The target is 50S ribosomal protein L19.

Target sequence: MKKIKTGAVVIVTEKVGDKEKERTSIFRGMVLARKHGSQSGATFTVRAVVDGVGVEKIYPFNSPNIISVKIISSPKKVGKAKLYWVRGASKKKIQQKLGVSL

Starting minibinder sequence: GPEDEAVEREMPGERFVLGDQSLSARELLREARRAPLGSPREVRRYFRRLLRAVAAVASPRELRRFARALRPVMEAKEERLRRQ

Predicted structure:
């Protein structure tokens, strides 16, 4: 898995469904948090806002179901592993503080 | 109930943030049951928003499961409000 930094805007493509029917899911959002660094069981959380509802999904870095993580926009200033303040901030403020296009 | 537990088992990594609350899919269903909605139109709009949010991160199977759990909640709220 490539370096995925908090604040990056990504598209996660993932295999979903049961063994009988496998399908592809695509989720675009900003990396909100990383947990446990590069250790076994490490995760990253991606956030988007859909019709006024915050939507967040936790992905294991080493998930065999992740087909790809495409980096759309990279942040310029990131010093934290968790950017939970984003949940309460406007799109404009997030873009200004992180230097990304949401 | 059994539908709530099925939603929890199939959607363990998704969170839904409403205001200052971060909710699992099961908790979202619980919040939908409690939502104070004032008209059938408000009910339909609210539930459409929830389904759109779930669809953004859920597989088609997960979305169907969630929608199946949500539908009786929506129908009960609409029916109650029509009688007022």
């Amino acid at each position: 898995m490539k370096k995925i930094k908090t604040g990056a805007v990504v598209i996660v493509t993932e295999k979903v469904g049961d063994k009988e029917k496998e399908r592809t899911s695509i989720f675009r959002g900003m990396v909100l948090a990383r947990k446990h660094g590069s250790q076994s069981g490490a995760t990253f959380t991606v956030r988007a806002v859909v019709d006024g509802v915050g939507v967040e999904k936790i992905y294991p870095f080493n998930s065999p179901n992740i087909i790809s993580v495409k980096i759309i926009s990279s942040p310029k200033k990131v010093g934290k592993a968790k950017l939970y303040w984003v949940r309460g901030a406007s799109k404009k403020k997030i873009q200004q503080k992180l230097g990304v296009s949401l | 109930g059994p539908e709530d537990e099925a939603v929890e088992r199939e959607m363990p990594g998704e969170r839904f943030v409403l205001g200052d609350q971060s909710l699992s899919a099961r908790e979202l269903l619980r919040e939908a049951r409690r939502a104070p909605l004032g008209s059938p139109r408000e009910v339909r709009r609210y539930f459409r928003r929830l389904l759109r949010a779930v669809a953004a991160v859920a597989s088609p199977r997960e979305l169907r499961r969630f929608a199946r759990a949500l539908r009786p909640v929506m129908e009960a709220k609409e029916e109650r409000l029509r009688r007022q």

Every structure and effect described here is a computed prediction, and none rests on a binding measurement.

Binder Glu14, in a loop, lies against target Lys57 and forms a salt bridge with it. What does Glu14→Trp do to the starting design?

Prediction: The mutation is predicted to weaken binding greatly, and the mutant cannot be placed on the target with confidence. Tryptophan removes the negative charge that pairs with the lysine and adds a bulky ring, and either change could be responsible. The starting design remains the current lead.

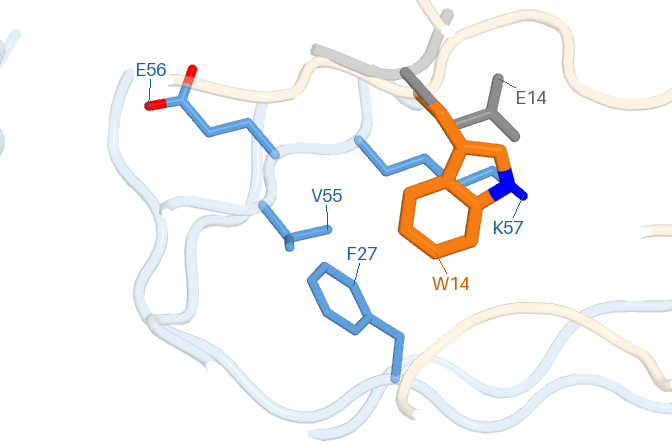
Binder Glu14→Trp, with the old side chain in gray, the new one in orange, and target Phe27, Val55, Glu56 and Lys57 in blue. Dashes in these pictures mark polar contacts in a single prediction; only those that persist from model to model count as bonds in the text.

In the same loop, binder Gly13 makes a backbone-to-backbone hydrogen bond with target Ile58. How does Gly13→Pro fare?

Prediction: Predicted binding is essentially unchanged, and the mutation is not kept. Proline, which has no backbone NH, makes no lasting target contact. Binder Val57 also loses its backbone hydrogen bond to target Lys57, and binder Ser59 its contact with target Val16, which suggests that these interactions are dispensable.

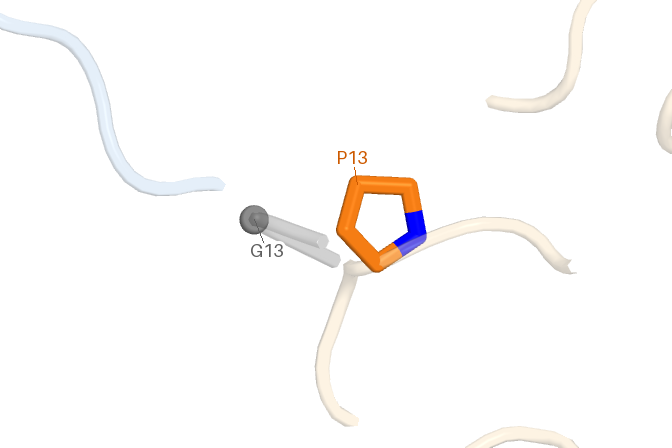
Binder Gly13→Pro, with no target residue near enough to draw.

Binder Ala58, in the loop after helix 3, only grazes target Ser25. What follows from Ala58→Gly?

Prediction: The mutant is about level with the current lead by the score, so alanine stays. Glycine has no stable contact with the target, and binder Glu14 stops resting against target Lys57 while keeping the salt bridge. The alanine methyl group probably contributes little.

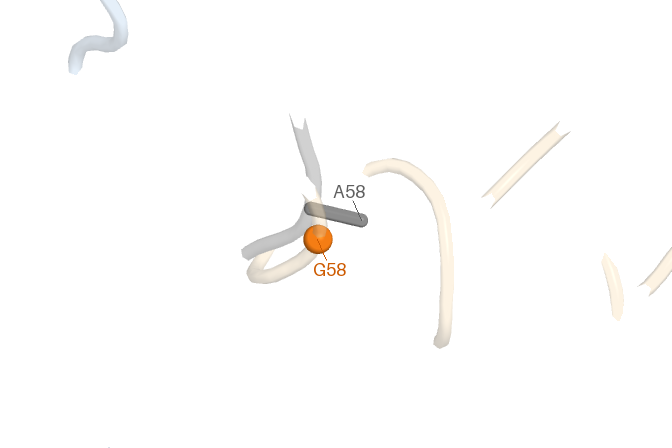
Binder Ala58→Gly, with no target residue within drawing range.

Binder Glu14 meets target Lys57 through both side-chain packing and charge. What is the effect of Glu14→Asp?

Prediction: Predicted binding is reduced, and glutamate is retained. Aspartate still forms the salt bridge but no longer lies against the lysine, and the backbone hydrogen bond between binder Gly13 and target Ile58 disappears. Charge alone seems insufficient: the extra methylene of glutamate may let it pack and pair at once.

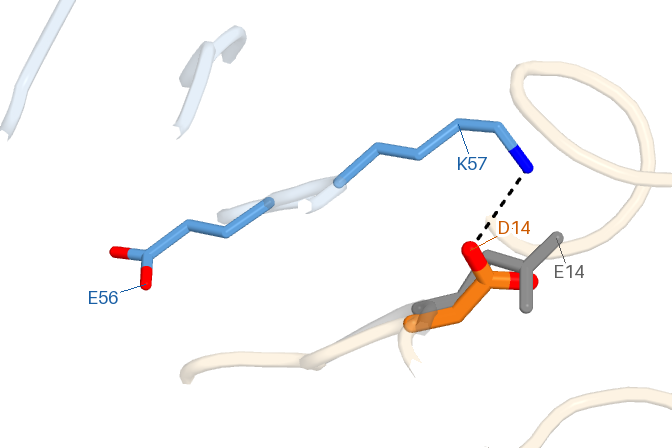
Binder Glu14→Asp beside target Glu56 and Lys57.

Binder Ala53, in helix 3, sits against target Val53. What happens with Ala53→Gly?

Prediction: The modelled interface deteriorates sharply, with no reliable bound arrangement, and the current lead stands. Glycine removes the methyl group that meets the valine and also tends to destabilize helices. Lost hydrophobic contact, a looser helix or both could explain the result.

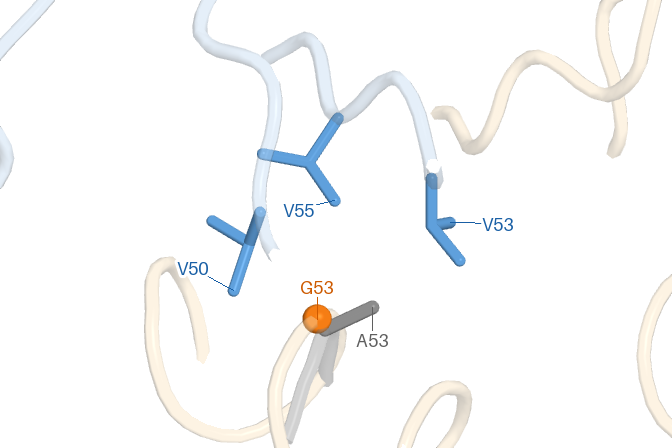
Binder Ala53→Gly with target Val50, Val53 and Val55.

Binder Phe16, in strand 1, rests its ring on target Val55. How does Phe16→Trp compare with the current lead?

Prediction: It is far inferior by the score and is dropped. Tryptophan keeps the contact with target Val55 and also reaches target Val53, so the contacts do not explain the loss. One possibility is that the larger ring fits poorly between the binder and these valines.

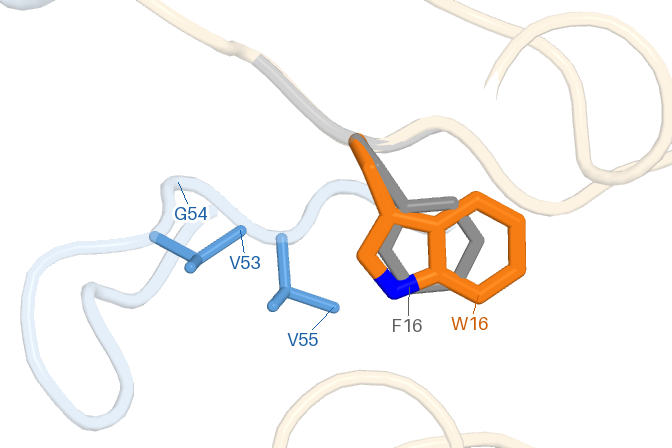
Binder Phe16→Trp next to target Val53, Gly54 and Val55.

Further along strand 1, binder Leu18 makes a hydrophobic contact with target Val53. What does Leu18→Met do?

Prediction: Predicted binding stays about the same, and leucine remains in place. Methionine only brushes the valine. As a flexible, nonpolar side chain of similar size, it probably preserves enough of the local hydrophobic surface to stand in for leucine.

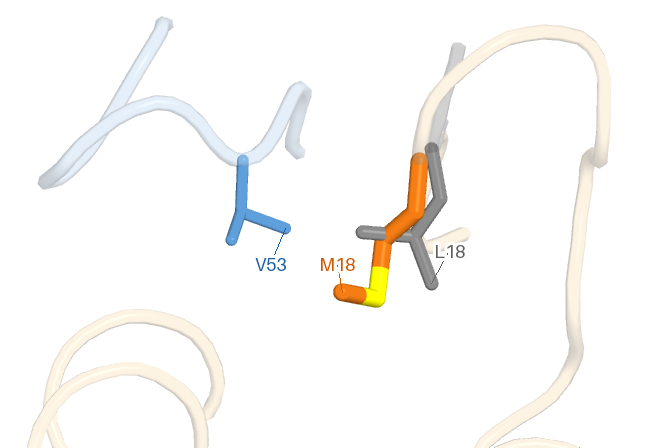
Binder Leu18→Met near target Val53.

Binder Pro60 begins helix 4 and has only glancing contact with target Val16 and Arg23. What comes of Pro60→Glu?

Prediction: The mutation is predicted to weaken binding severely and is not adopted. The binder docks differently, with the new glutamate making a backbone-to-backbone hydrogen bond to target Ile26. Proline may matter for its rigidity, setting the turn into helix 4 and with it the way the binder meets the target.

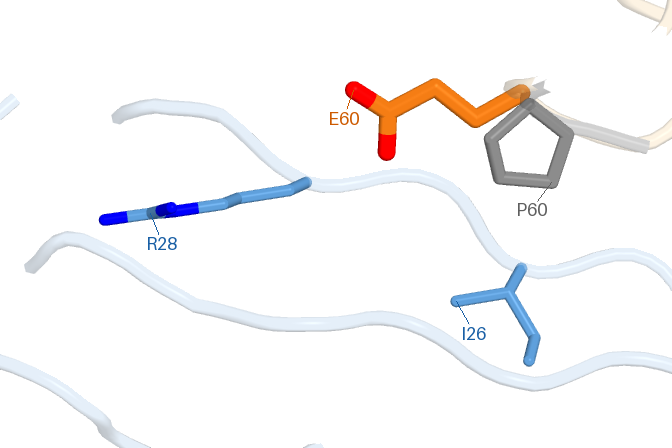
Binder Pro60→Glu with target Ile26 and Arg28, the old binder superimposed on the new pose.

Binder Arg49, in helix 3, hydrogen-bonds to the backbone of target Asp51 and lies against both that residue and target Val53. How does Arg49→Phe affect the interface?

Prediction: The modelled interface deteriorates greatly, and no trustworthy docking emerges, so arginine stays. A phenyl ring cannot donate the hydrogen bond, and it replaces a positive charge with a nonpolar group beside an aspartate. That is probably a poor match for this acidic target loop.

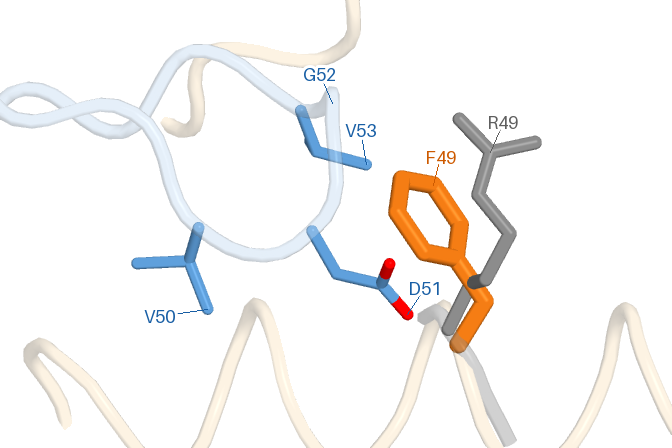
Binder Arg49→Phe with target Val50, Asp51, Gly52 and Val53, the mutant overlaid on the earlier design's pose.

Binder Leu18 presents a branched aliphatic side chain to target Val53. What is the result of Leu18→Phe?

Prediction: The mutant is inferior to the current lead by the score and is set aside. Phenylalanine still sits against the valine, so no lost contact accounts for this. Its larger, flat ring may fit the site less well despite being hydrophobic.

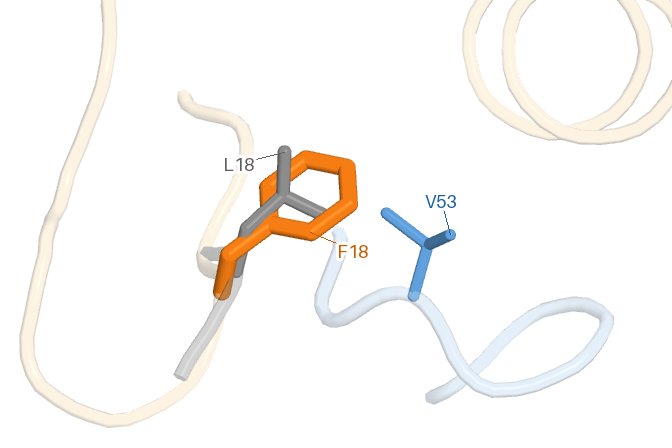
Binder Leu18→Phe beside target Val53.

Binder Ala56, in helix 3, lightly touches target Ile26, Phe27 and Val50. What does Ala56→Thr bring?

Prediction: Predicted binding is reduced, and alanine is kept. Threonine makes firmer contact with target Val50, which by itself does not explain the decline. It may be costly to put a hydroxyl group against this nonpolar patch, or a β-branched residue into the helix.

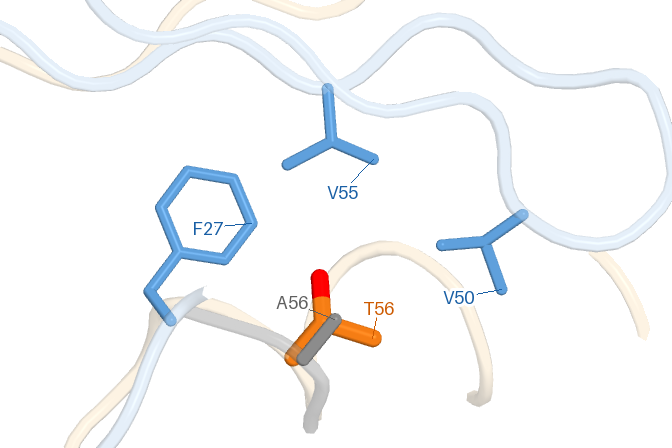
Binder Ala56→Thr with target Phe27, Val50 and Val55.

The binder's loop residue Ala58 has just a faint contact with target Ser25. How does Ala58→Val turn out?

Prediction: The mutation is predicted to weaken binding and is not carried forward. The new valine finds no lasting partner on the target. Binder Arg15 gains side-by-side contact with target Glu56, while binder Val57 loses its packing against target Lys57. A bulkier, branched residue may distort the loop and disturb its neighbour.

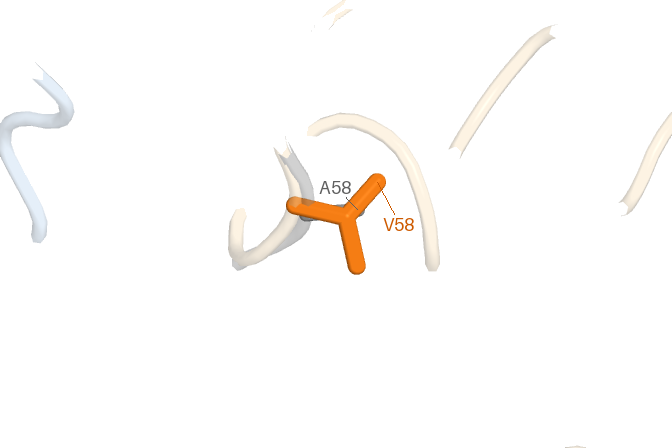
Binder Ala58→Val, with no target residue close enough to appear.

Binder Leu18 leans on target Val53 from strand 1. What happens with Leu18→Glu?

Prediction: Predicted binding is greatly reduced, and the binder's position on the target becomes uncertain. A carboxylate next to valine would likely give up water without gaining a polar partner. The nearby negative charge of target Asp51 might add to the penalty. The current lead is unchanged.

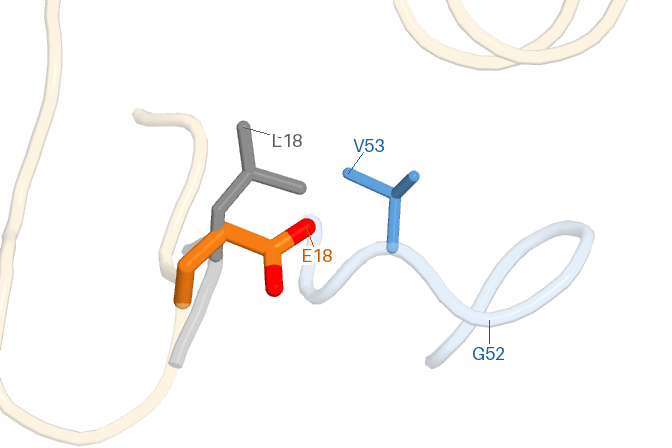
Binder Leu18→Glu near target Gly52 and Val53.

Binder Val17, in strand 1, shares a backbone hydrogen bond with target Gly54 and lies against target Gly54 and Glu56. What is the effect of Val17→Tyr?

Prediction: The mutation is predicted to strengthen binding greatly, and this mutant becomes the current lead. Tyrosine keeps the valine's contacts, extends to lie against target Arg87, and hydrogen-bonds to target Glu56 and Arg87. The gain probably arises because the long aromatic side chain, tipped with a hydroxyl group, reaches a charged patch without disturbing the strand pairing.

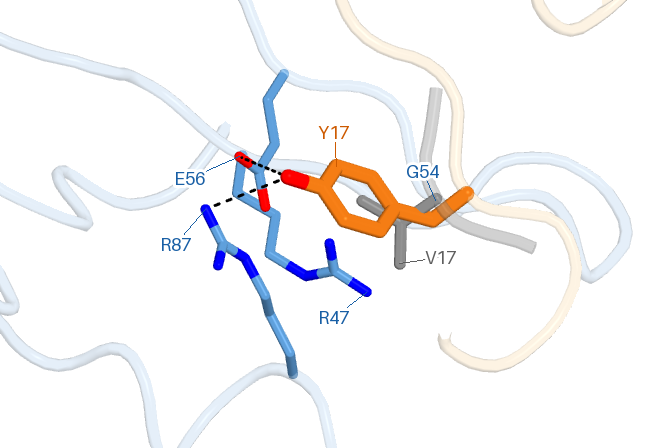
Binder Val17→Tyr with target Arg47, Gly54, Glu56 and Arg87.

In the current lead, which now carries Tyr17, binder Leu70 sits in helix 4 with no persistent target contact. What does adding Leu70→Val do?

Prediction: Predicted binding is about the same, and the mutation is not retained. Valine does not engage the target either. Exchanging one nonpolar residue for a smaller one outside the interface appears to matter little here.

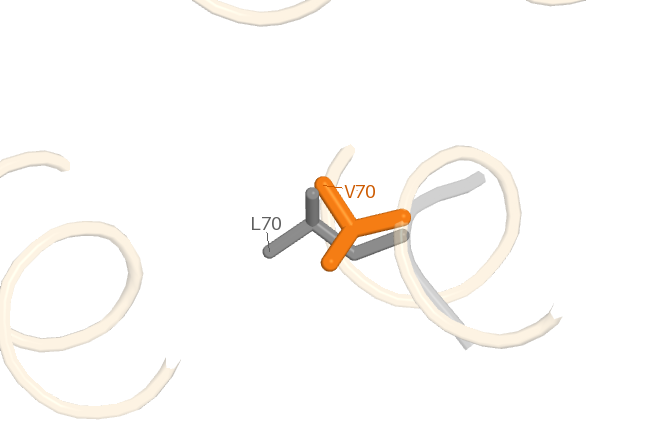
Binder Leu70→Val, with no target residue near enough to show.

Binder Val57, at the end of helix 3, nestles against target Phe27, Val55 and Lys57, and its backbone hydrogen-bonds to that lysine. How does Val57→Trp fare?

Prediction: The modelled interface deteriorates severely, leaving no dependable placement of the binder. Valine already touches the surrounding target side chains, so there is probably no room for an indole ring without pushing the helix away. The current lead keeps valine.

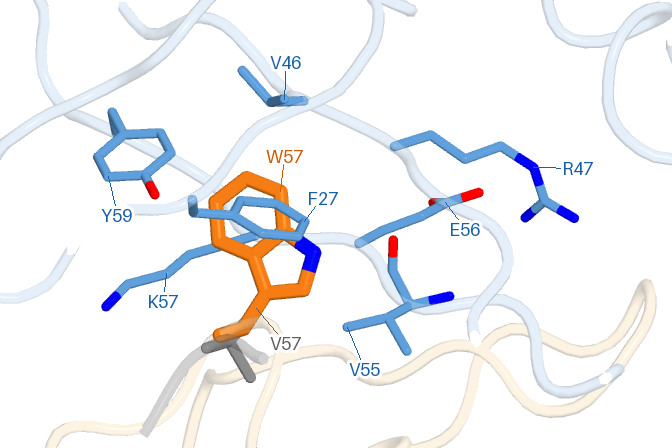
Binder Val57→Trp among target residues including Phe27, Val55 and Lys57, the mutant overlaid on the earlier design's pose.

Next to Tyr17, binder Leu18 still contacts target Val53. What follows from Leu18→Asn?

Prediction: The mutant is far inferior by the score and is discarded. Asparagine holds no steady contact, and the binder shifts on the target. The hydrogen bonds from the backbones of binder Gly13 and Val57, to target Ile58 and Lys57 respectively, are lost. Asparagine is roughly leucine's shape but polar, so this result, like that for glutamate, suggests the position needs a nonpolar side chain.

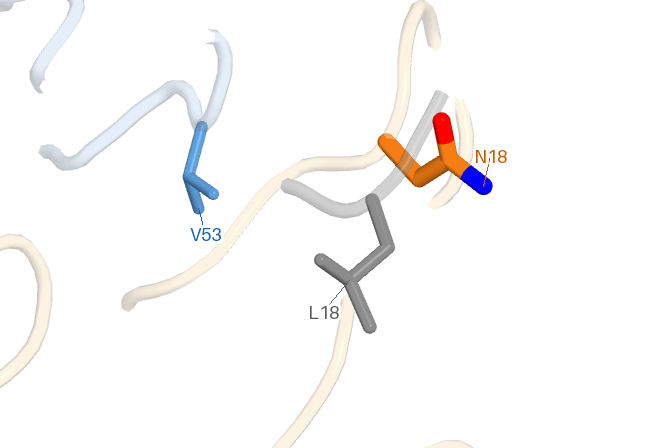
Binder Leu18→Asn near target Val53.

In the current lead, binder Arg49 lies against target Asp51 and hydrogen-bonds to its backbone. What does Arg49→Phe do with binder Tyr17 present?

Prediction: Predicted binding is again greatly reduced, with no convincing bound arrangement, and arginine is retained. The tyrosine's added interactions apparently cannot make up for losing a positively charged hydrogen-bond donor at the acidic loop.

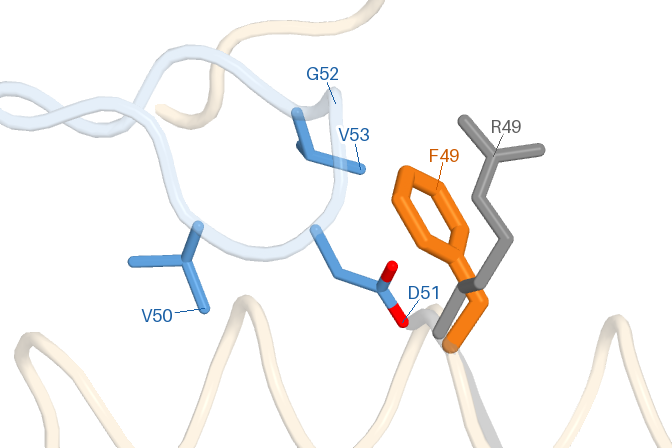
Binder Arg49→Phe beside target Val50, Asp51, Gly52 and Val53, the mutant superimposed on the earlier design's pose.

Binder Arg61, in helix 4, forms a salt bridge with target Asp18. What is the result of Arg61→His?

Prediction: The modelled interface improves, and this mutant becomes the current lead. The salt bridge is gone, but histidine makes a backbone-to-backbone hydrogen bond with target Glu22, and it both rests against and hydrogen-bonds to target Arg23. Binder Ser59 gains contact with target Arg23 and Thr24, and binder Pro60 with target Glu22. In exchange, binder Gly13 and Val57 lose their backbone hydrogen bonds to target Ile58 and Lys57, and binder Ala56 its packing against target Phe27. A shorter, mostly neutral side chain may sit beside target Arg23 more easily than arginine does, letting the start of helix 4 settle against this target loop.

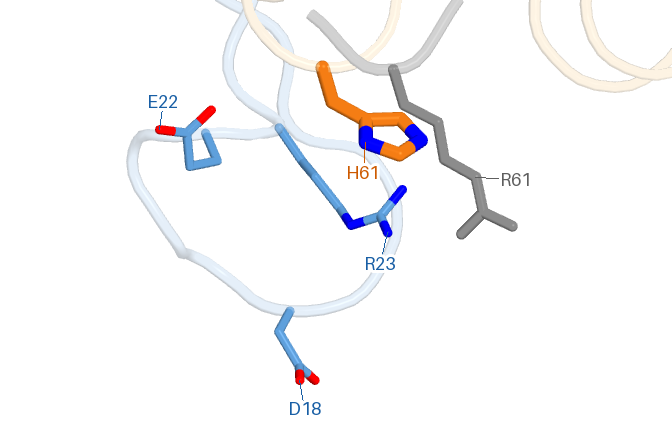
Binder Arg61→His with target Asp18, Glu22 and Arg23.

The best design overall carries Val17→Tyr and Arg61→His. It is far superior to the starting design by the score, and its interface is predicted with confidence.

Final sequence: GPEDEAVEREMPGERFYLGDQSLSARELLREARRAPLGSPREVRRYFRRLLRAVAAVASPHELRRFARALRPVMEAKEERLRRQ

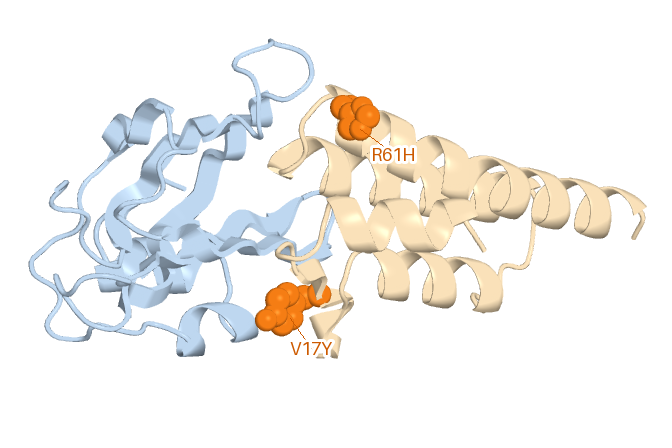
The whole final complex, with the target in pale blue, the binder in pale orange, and the side chains from Val17→Tyr and Arg61→His as orange spheres.

Against this target, the predictions favor a binder strand that pairs with the target's own, joining the backbones of binder Arg15 and Tyr17 to target Glu56 and Gly54. Tyrosine at position 17 brings the largest predicted gain, probably by offering both a ring and a hydroxyl group to target Glu56 and Arg87.

Beside that strand, they favor closely fitted nonpolar side chains over target Phe27, Val53 and Val55: on the binder, phenylalanine at 16, leucine or methionine at 18, alanine at 53 and valine at 57. Around this patch they favor complementary charges, with binder Glu14 at target Lys57 and binder Arg49 at target Asp51. Binder Arg52 also pairs with that aspartate, though no mutant tests its importance. At the start of helix 4, binder Pro60 and His61 are preferred for meeting target Glu22 and Arg23, supported by contacts from binder Ser59 and Arg64.

The predictions argue against extra bulk at binder positions 16, 56, 57 and 58, and against polar or aromatic residues at 18. They also disfavor shortening Glu14, exchanging Glu14 or Arg49 for an aromatic residue, and loosening the binder's backbone at Ala53 or Pro60. Touching more of the target is not enough in these models, since each side chain seems to need the size and polarity that suit its site.